User: The target is arsenate reductase from Gammaproteobacteria, and the binder is a nanobody. Residues are numbered sequentially along each chain shown.
Target sequence: MITLYGIPNCDTVKRARQRLDAGNIQYRFHDFRRDGLEPALAQHWLQQLGADTVLNRRGTSWRALPDADKTDLDTARASALIVAHPSIVKRPVFDRDGALRVGFAKGEEDAVLAWLKG
Starting binder sequence: QVQLVESGGGLVQAGDSLRLSCAASGRTDDIDLMAWFRQAPGKEREFVAAITLFEETTYYADSVRGRFTISKDNAKNTVNLRMNSLKSEDTAIYYCAAVEDYSEDLIVIPRLYAYWGQGTQVTVSS

Here is the predicted structure of the unmutated complex.
Amino acid sequence: MITLYGIPNCDTVKRARQRLDAGNIQYRFHDFRRDGLEPALAQHWLQQLGADTVLNRRGTSWRALPDADKTDLDTARASALIVAHPSIVKRPVFDRDGALRVGFAKGEEDAVLAWLKG
Amino acid sequence: QVQLVESGGGLVQAGDSLRLSCAASGRTDDIDLMAWFRQAPGKEREFVAAITLFEETTYYADSVRGRFTISKDNAKNTVNLRMNSLKSEDTAIYYCAAVEDYSEDLIVIPRLYAYWGQGTQVTVSS
Repeated sequence: MITLYGIPNCDTVKRARQRLDAGNIQYRFHDFRRDGLEPALAQHWLQQLGADTVLNRRGTSWRALPDADKTDLDTARASALIVAHPSIVKRPVFDRDGALRVGFAKGEEDAVLAWLKG
Repeated sequence: QVQLVESGGGLVQAGDSLRLSCAASGRTDDIDLMAWFRQAPGKEREFVAAITLFEETTYYADSVRGRFTISKDNAKNTVNLRMNSLKSEDTAIYYCAAVEDYSEDLIVIPRLYAYWGQGTQVTVSS
């Protein structure tokens, strides 16, 4: 089972879904702006991937947060921040039977698709 | 690191047209949206237009809607701003900006953009 986590209006998420659909890759889409992210899931991602991988520090939603909220983050504080502001998470996040991969950069598309099929 | 370089500025007369270009280089794979801002002397930087790089959805400030057109050159990592029917109030330094992720309600806020060019001067004489 493949789950694609993202936000439907995000340009990169739209591009990822187009490529997965064109490749006939079956997946479940989880809209984390509409449905949020469970605290345990956010903590799991942070533990498995690290905050630098999970958080999109170059996005508008991250940059809109008060500086005090972004200082000296540990896993618990980062998880709480993600639950309160899911839009600060990099997207898409792919979960293939518990294995995680983040992003769909233009230079990485074919590698991600191959990974999803494997 | 992403570098943005604007070009095409200059001195024109009211009613003329002008085309600005912004070339993006470096680690551009994660850039989702590019935008133009402008700053007139003594004023704050204000939003002009933006475009998303995959679906090419466009956004415009009300003051330029119908006169300015933002577009993307797919082959060159270049975003263009065609400015028609220029007015003296369009006189400003025009800045290209880029961000890896956006919310539609936040695209007009300059401080939220991660990358900026050096700017190009547009002067519209009467």
Structures and outcomes here are all computed, not measured: each verdict on binding is a prediction resting on a modelled interface. Trial 1 is Y102→N, in CDR3. True or false: with this substitution, the binder is no longer predicted to bind as well as the parent?

Expert: False; it is predicted to bind about equally well, so the parent stays as it is. In the parent, the binder's Y102 side chain hydrogen-bonds to the backbone of the target's N9. N102 loses that bond and only grazes the target's T60. Elsewhere, the binder's F54 gains packing against the target's Q18. The tyrosine's single bond seems to be worth little here.

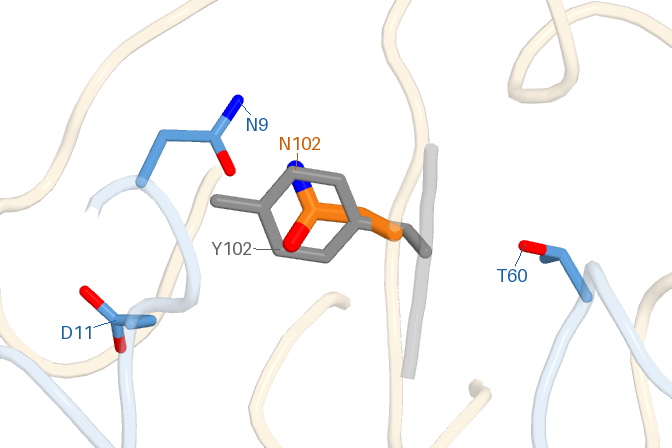
Close-up of Y102→N with the target's N9, D11 and T60; the old side chain is gray, the new one orange and the target's residues blue. Each close-up shows one of several predicted models, with close polar atoms joined by dashes; the text goes by what most predictions agree on, which may be fewer bonds.

User: Trial 2 is E100→D, also in CDR3 and again on the starting design. Does predicted binding go down?

Expert: No, it holds about steady, and the substitution isn't carried forward. E100 lies against the target's R58 and shares a backbone-to-backbone hydrogen bond with it. D100 still packs there and forms a salt bridge with R58, as does the binder's D30, but the backbone bond is gone. Both side chains are acidic, so either can suit a positively charged arginine; the gains and the loss may roughly cancel.

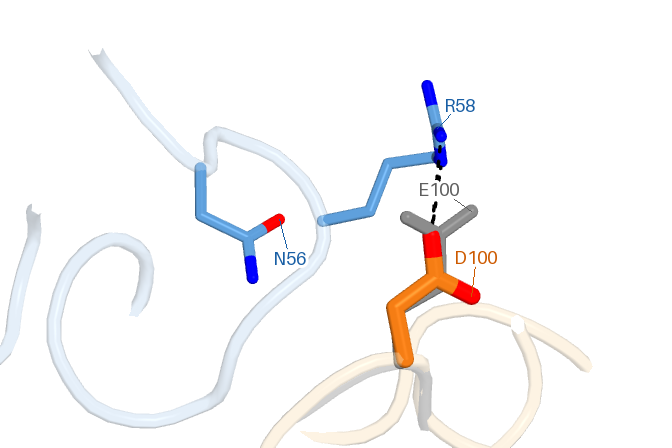
Close-up of E100→D with the target's N56 and R58.

User: Trial 3 is Y115→G, at the end of CDR3. What does it do to the predicted strength of the complex?

Expert: Nothing notable, so the parent is unchanged. Y115 packs on the target's R58 and hydrogen-bonds to it, whereas G115, with no side chain, has no lasting contact. The binder's E100 also loses its backbone bond to R58. In return, the backbone of the binder's L53 now bonds to the target's D11, and F54 reaches Q18. Those gains may offset the missing aromatic ring.

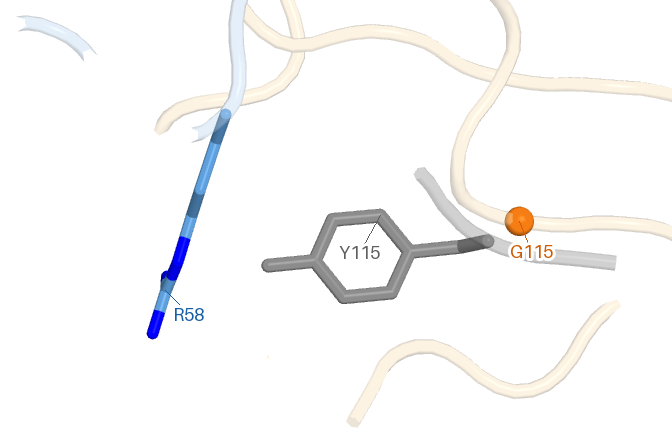
Close-up of Y115→G with the target's R58.

User: Trial 4 makes two CDR3 substitutions together, S103→D and A114→P. True or false: the pair leaves the binder predicted to bind less well than the parent?

Expert: False; it is predicted to bind better, and both substitutions join the parent. S103 already hydrogen-bonds to the target's T60 and S61. D103 keeps those bonds and adds salt bridges to the target's R33 and R91, a natural match of negative with positive charge. P114 still packs on R58, as A114 did, and also touches R63. The new charge pairing probably helps, but the trial can't divide the credit between the two.

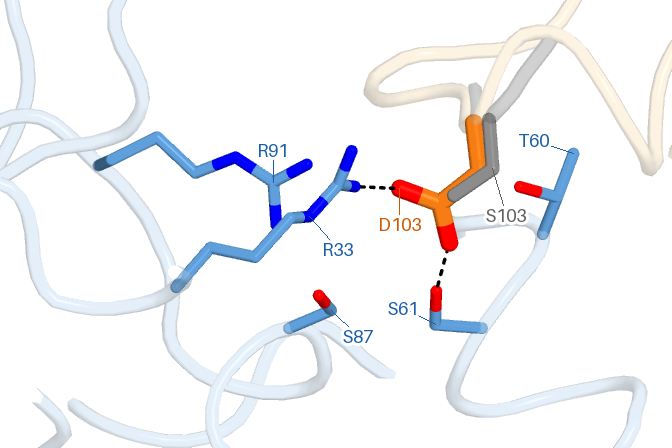
Close-up of S103→D with the target's R33, T60, S61, S87 and R91.

User: With D103 and P114 now in the parent, trial 5 tries E100→D again. Does predicted binding drop?

Expert: No, it again stays about level, and E100 is kept. In this parent, E100 only packs on the target's R58. D100 packs there too, and adds a backbone-to-backbone hydrogen bond and a salt bridge. D30 of the binder also forms a salt bridge with R58, while the binder's D101 stops packing on the target's N56. The contact list looks richer, yet the prediction barely moves; the contacts don't explain why.

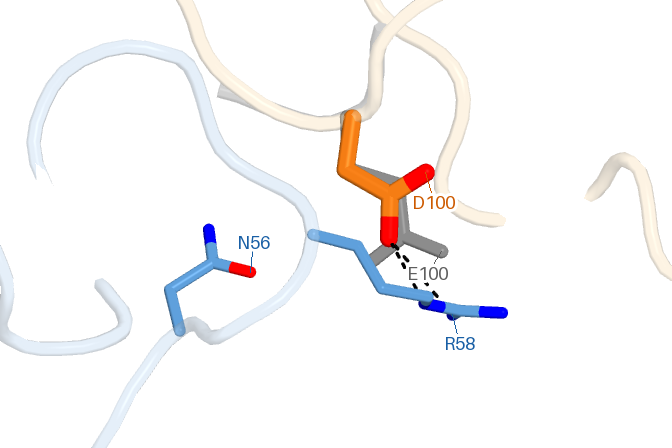
Close-up of E100→D, on the updated parent, with the target's N56 and R58.

User: Trial 6 is D101→Q, in the middle of CDR3. What happens to the predicted strength of the complex?

Expert: It rises, and Q101 enters the parent. D101 has a salt bridge to the target's R91, a hydrogen bond to N56 and a backbone-to-backbone bond with T60. Q101 gives up the salt bridge but keeps the other two bonds, and its side chain now hydrogen-bonds to the backbone of R91. The neighbouring Y102 also gains a bond to R91 through its own backbone. An uncharged, polar side chain seems to suit this spot better than a charged one.

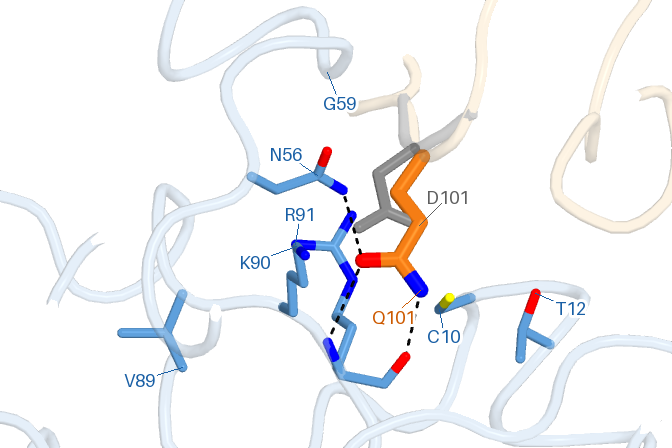
Close-up of D101→Q with the target's C10, T12, N56, G59, V89, K90 and R91.

User: Trial 7 combines F54→Y, in CDR2, with P114→K, in CDR3. True or false: this version is predicted to bind less well than the parent?

Expert: True, it is predicted to be weaker, and neither substitution is kept. Y54 holds its backbone bond to the target's D11 and its packing on D11 and R15, but loses contact with K14. K114 no longer packs on R58 and sits near R63, another positive charge. The binder's E100 swaps its backbone bond with R58 for a salt bridge. Repulsion between K114 and R63 is a likely cost, though the tyrosine may contribute too.

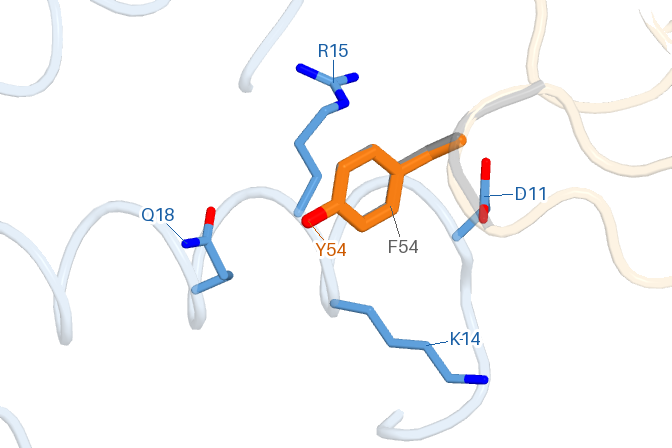
Close-up of F54→Y with the target's D11, K14, R15 and Q18.

User: Trial 8 pairs two substitutions already seen singly, E100→D and Y102→N. Does predicted binding go down this time?

Expert: No, it goes up, and both are carried forward. Directly, little changes: D100 keeps the packing and backbone bond that E100 had with the target's R58, and N102 keeps Y102's backbone bond to R91. Further away, the binder's D29 gains packing on the target's A105 and a backbone-to-backbone bond with K106. D32 of the binder is no longer crowded against the like-charged D11, while F54 stops packing on D11. Each substitution was neutral alone in an earlier parent, so the benefit may depend on the pairing or on the new background.

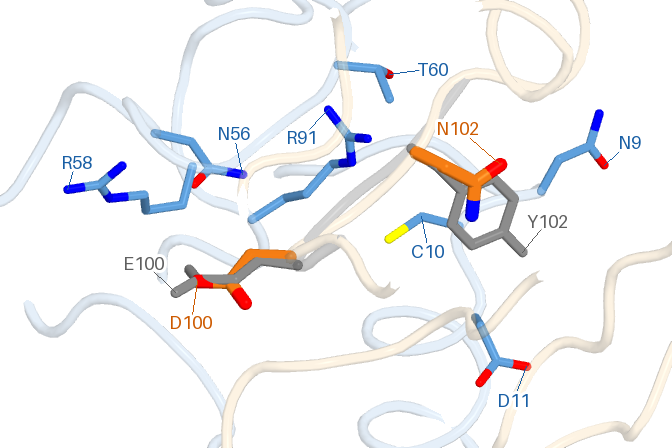
Close-up of E100→D and Y102→N with the target's N9, C10, D11, N56, R58, T60 and R91.

User: Trial 9 is P114→R. What does it do to the predicted strength of the complex?

Expert: It weakens it greatly, so P114 stays. The proline packs on the target's R58 and R63. R114 still touches R58 but brings a matching positive charge close to it, and loses R63. The binder's D29 also loses its contacts with the target's K106 and G107. Like charges repelling is the simplest reading, and it agrees with the weaker result when lysine was placed here alongside F54→Y.

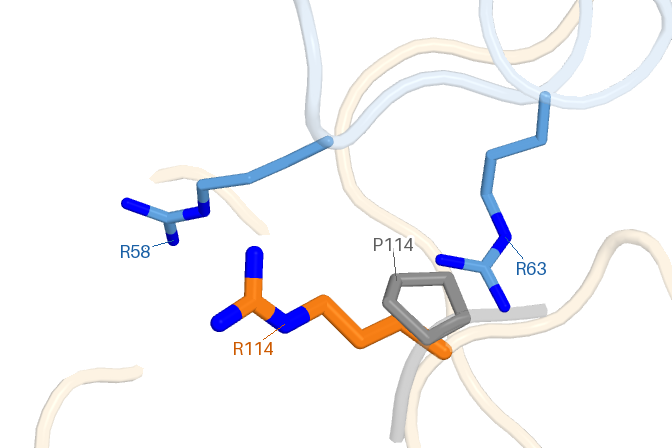
Close-up of P114→R with the target's R58 and R63.

User: Trial 10 is D29→G, in CDR1. True or false: the binder is then predicted to bind less well than the parent?

Expert: False; it is predicted to bind better, and G29 joins the parent. D29 packs on the target's A105 and K106, and its side chain hydrogen-bonds to the backbone of G107. G29 keeps only the backbone-to-backbone bond with K106. The binder's D32 loses its bond to T12 and its K72 comes near the like-charged K106, though D103 gains a side-chain bond to T60. On balance contacts are lost, so they don't account for the improvement.

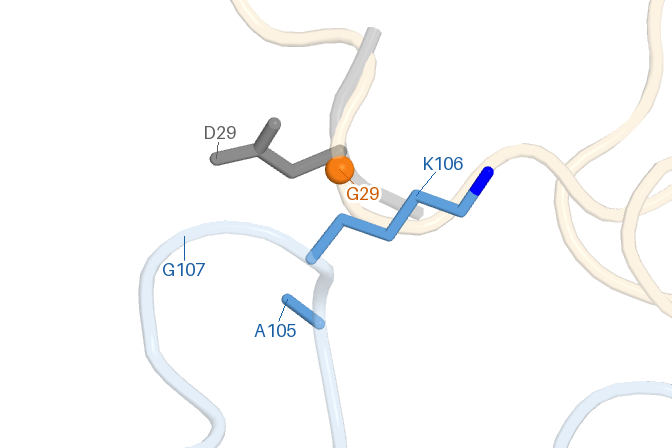
Close-up of D29→G with the target's A105, K106 and G107.

User: Trial 11 changes two greasy CDR3 residues to polar ones, V99→Q and L106→N. Does predicted binding fall?

Expert: Yes, it falls sharply, and both originals stay. V99 packs on the target's G59 and T60, while Q99 touches only T60. L106 also packs on T60, but N106 has no lasting contact. Backbone bonds from the binder's D100 to R58 and from Q101 to T60 disappear as well. Losing greasy surface is a plausible cause, but the trial doesn't show which position matters more.

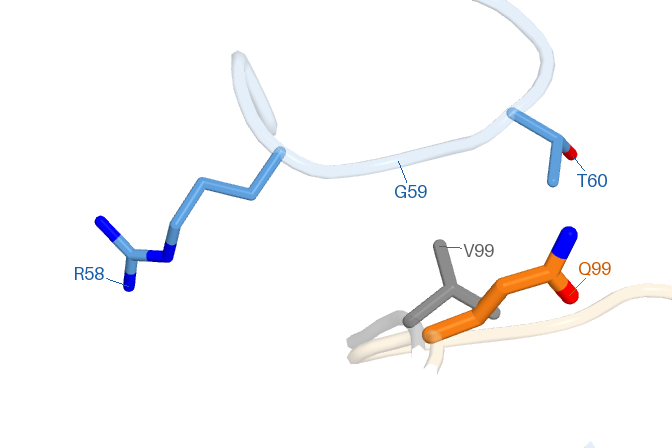
Close-up of V99→Q with the target's R58, G59 and T60.

User: Trial 12 is L112→Q, near the end of CDR3. What does it do to the predicted strength of the complex?

Expert: It lowers it greatly, and L112 is kept. Q112 still packs on the target's T60, R63 and A64, keeps its backbone bond to R63, and even gains a side-chain bond to the backbone of A64. Counting contacts would therefore mislead. The likelier problem is that a polar side chain now occupies a place that suits a greasy one.

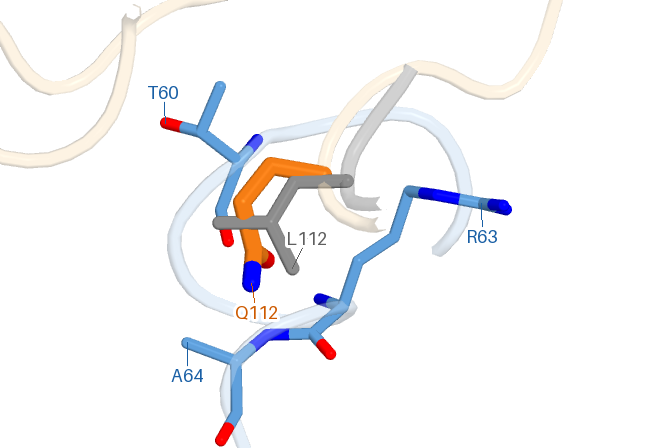
Close-up of L112→Q with the target's T60, R63 and A64.

User: Trial 13 combines D30→G, in CDR1, with F54→A, in CDR2. True or false: the predicted binding is now weaker than the parent's?

Expert: True, and by a wide margin, so neither is adopted. D30 hardly meets the target, brushing only A105, and G30 has no reliably placed contact. F54 packs on the target's K14, R15 and Q18 and bonds to D11 through its backbone; A54 shows no dependable contact at all. Loss of the large aromatic side chain is the likelier cause, though the two weren't separated.

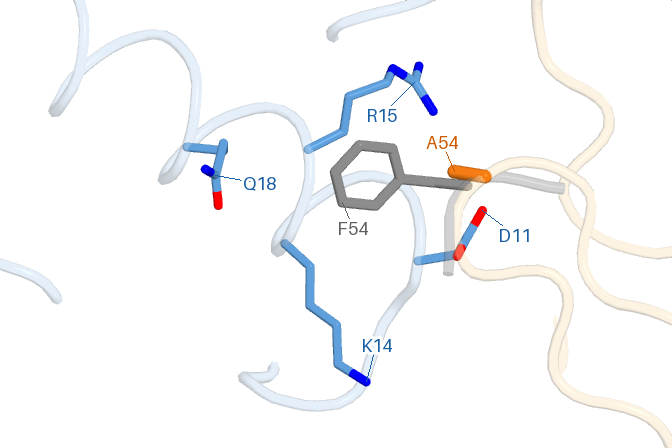
Close-up of F54→A with the target's D11, K14, R15 and Q18.

User: Trial 14 is Q101→D, returning that position to its original residue. Does predicted binding go down?

Expert: Yes, it drops far below the parent, and Q101 remains. D101 regains its salt bridge to the target's R91 and a bond to N56, but loses packing on C10 and the side-chain bond to R91's backbone. Bonds to D11 from the binder's T52 and L53 vanish, and D32 again sits near that like-charged residue. As in the forward change, the salt bridge doesn't seem to repay what glutamine offers.

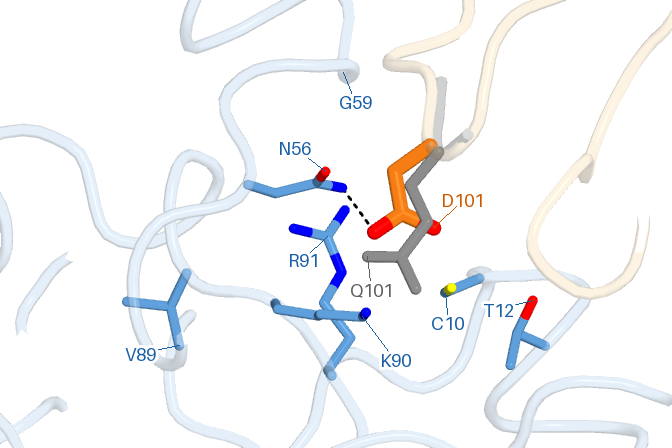
Close-up of Q101→D with the target's C10, T12, N56, G59, V89, K90 and R91.

User: Trial 15 joins L53→F, in CDR2, with L106→V, in CDR3. What becomes of the predicted strength of the complex?

Expert: It is much reduced, and both leucines stay. F53 loses L53's backbone bond to the target's D11 and merely skims that residue. V106 still packs on T60, but it is smaller than leucine and may fill the space less well. The binder's T52 also loses its bond to D11, and D103 its side-chain bond to T60. The blame can't be divided between the two substitutions.

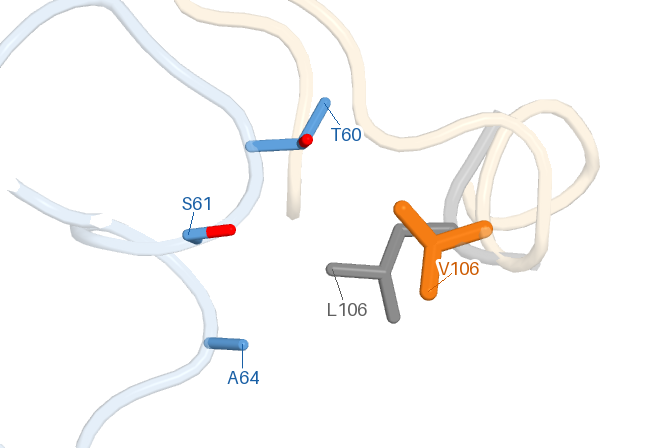
Close-up of L106→V with the target's T60, S61 and A64.

User: Trial 16 is F54→H. True or false: the binder is predicted to bind less well than the parent?

Expert: True, it is predicted to bind far less well, and F54 stays. H54 keeps the backbone bond to the target's D11 and packing on R15 and Q18, and gains a hydrogen bond to Q18, but no longer packs on K14. Bonds from T52 to D11 and from the D103 side chain to T60 are lost too. Histidine is aromatic but more polar, which probably suits this spot less than phenylalanine.

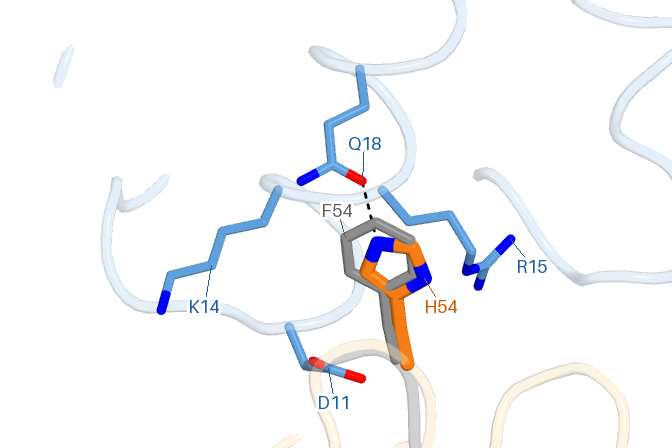
Close-up of F54→H with the target's D11, K14, R15 and Q18.

User: That was the last trial. Which design is best, and how does it compare with the start?

Expert: The best is the parent left by trial 10, carrying D29→G, E100→D, D101→Q, Y102→N, S103→D and A114→P. It is predicted to bind far better than the starting design.
Final binder sequence: QVQLVESGGGLVQAGDSLRLSCAASGRTGDIDLMAWFRQAPGKEREFVAAITLFEETTYYADSVRGRFTISKDNAKNTVNLRMNSLKSEDTAIYYCAAVDQNDEDLIVIPRLYPYWGQGTQVTVSS

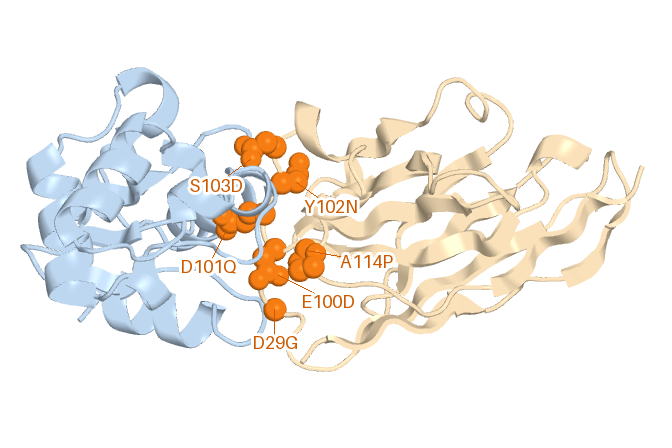
The whole final complex, with the target pale blue, the binder pale orange and the side chains that differ from the start shown as orange spheres.

User: So what does this target want from a binder?

Expert: The predictions favor a greasy core ringed by well-chosen polar contacts. At position 54, keep phenylalanine against the target's K14, R15 and Q18: histidine alone is much worse, and tyrosine and alanine also lost, though each with a partner. Keep leucine at 112, where glutamine fails despite its extra bond. V99 and L106 appear to belong to the same greasy patch around T60, but they were only tested in combinations.

The target's arginines call for care with charge. An acid at 103 can pair with R33, and it arrived in a winning pair. An acid at 100 suits R58, with aspartate helping only alongside N102. At 101, however, neutral glutamine beats aspartate in both directions, even though aspartate makes a salt bridge with R91. At 114, proline is favored and positive charge is best avoided, since R58 and R63 are already there.

Some positions are more forgiving. Y115 could be cut to glycine in the starting design with little predicted change, though that wasn't retested later. Glycine at 29 helps for reasons the contacts don't reveal. The wider lesson is that an added hydrogen bond or salt bridge doesn't guarantee stronger predicted binding: what the new side chain displaces matters as well.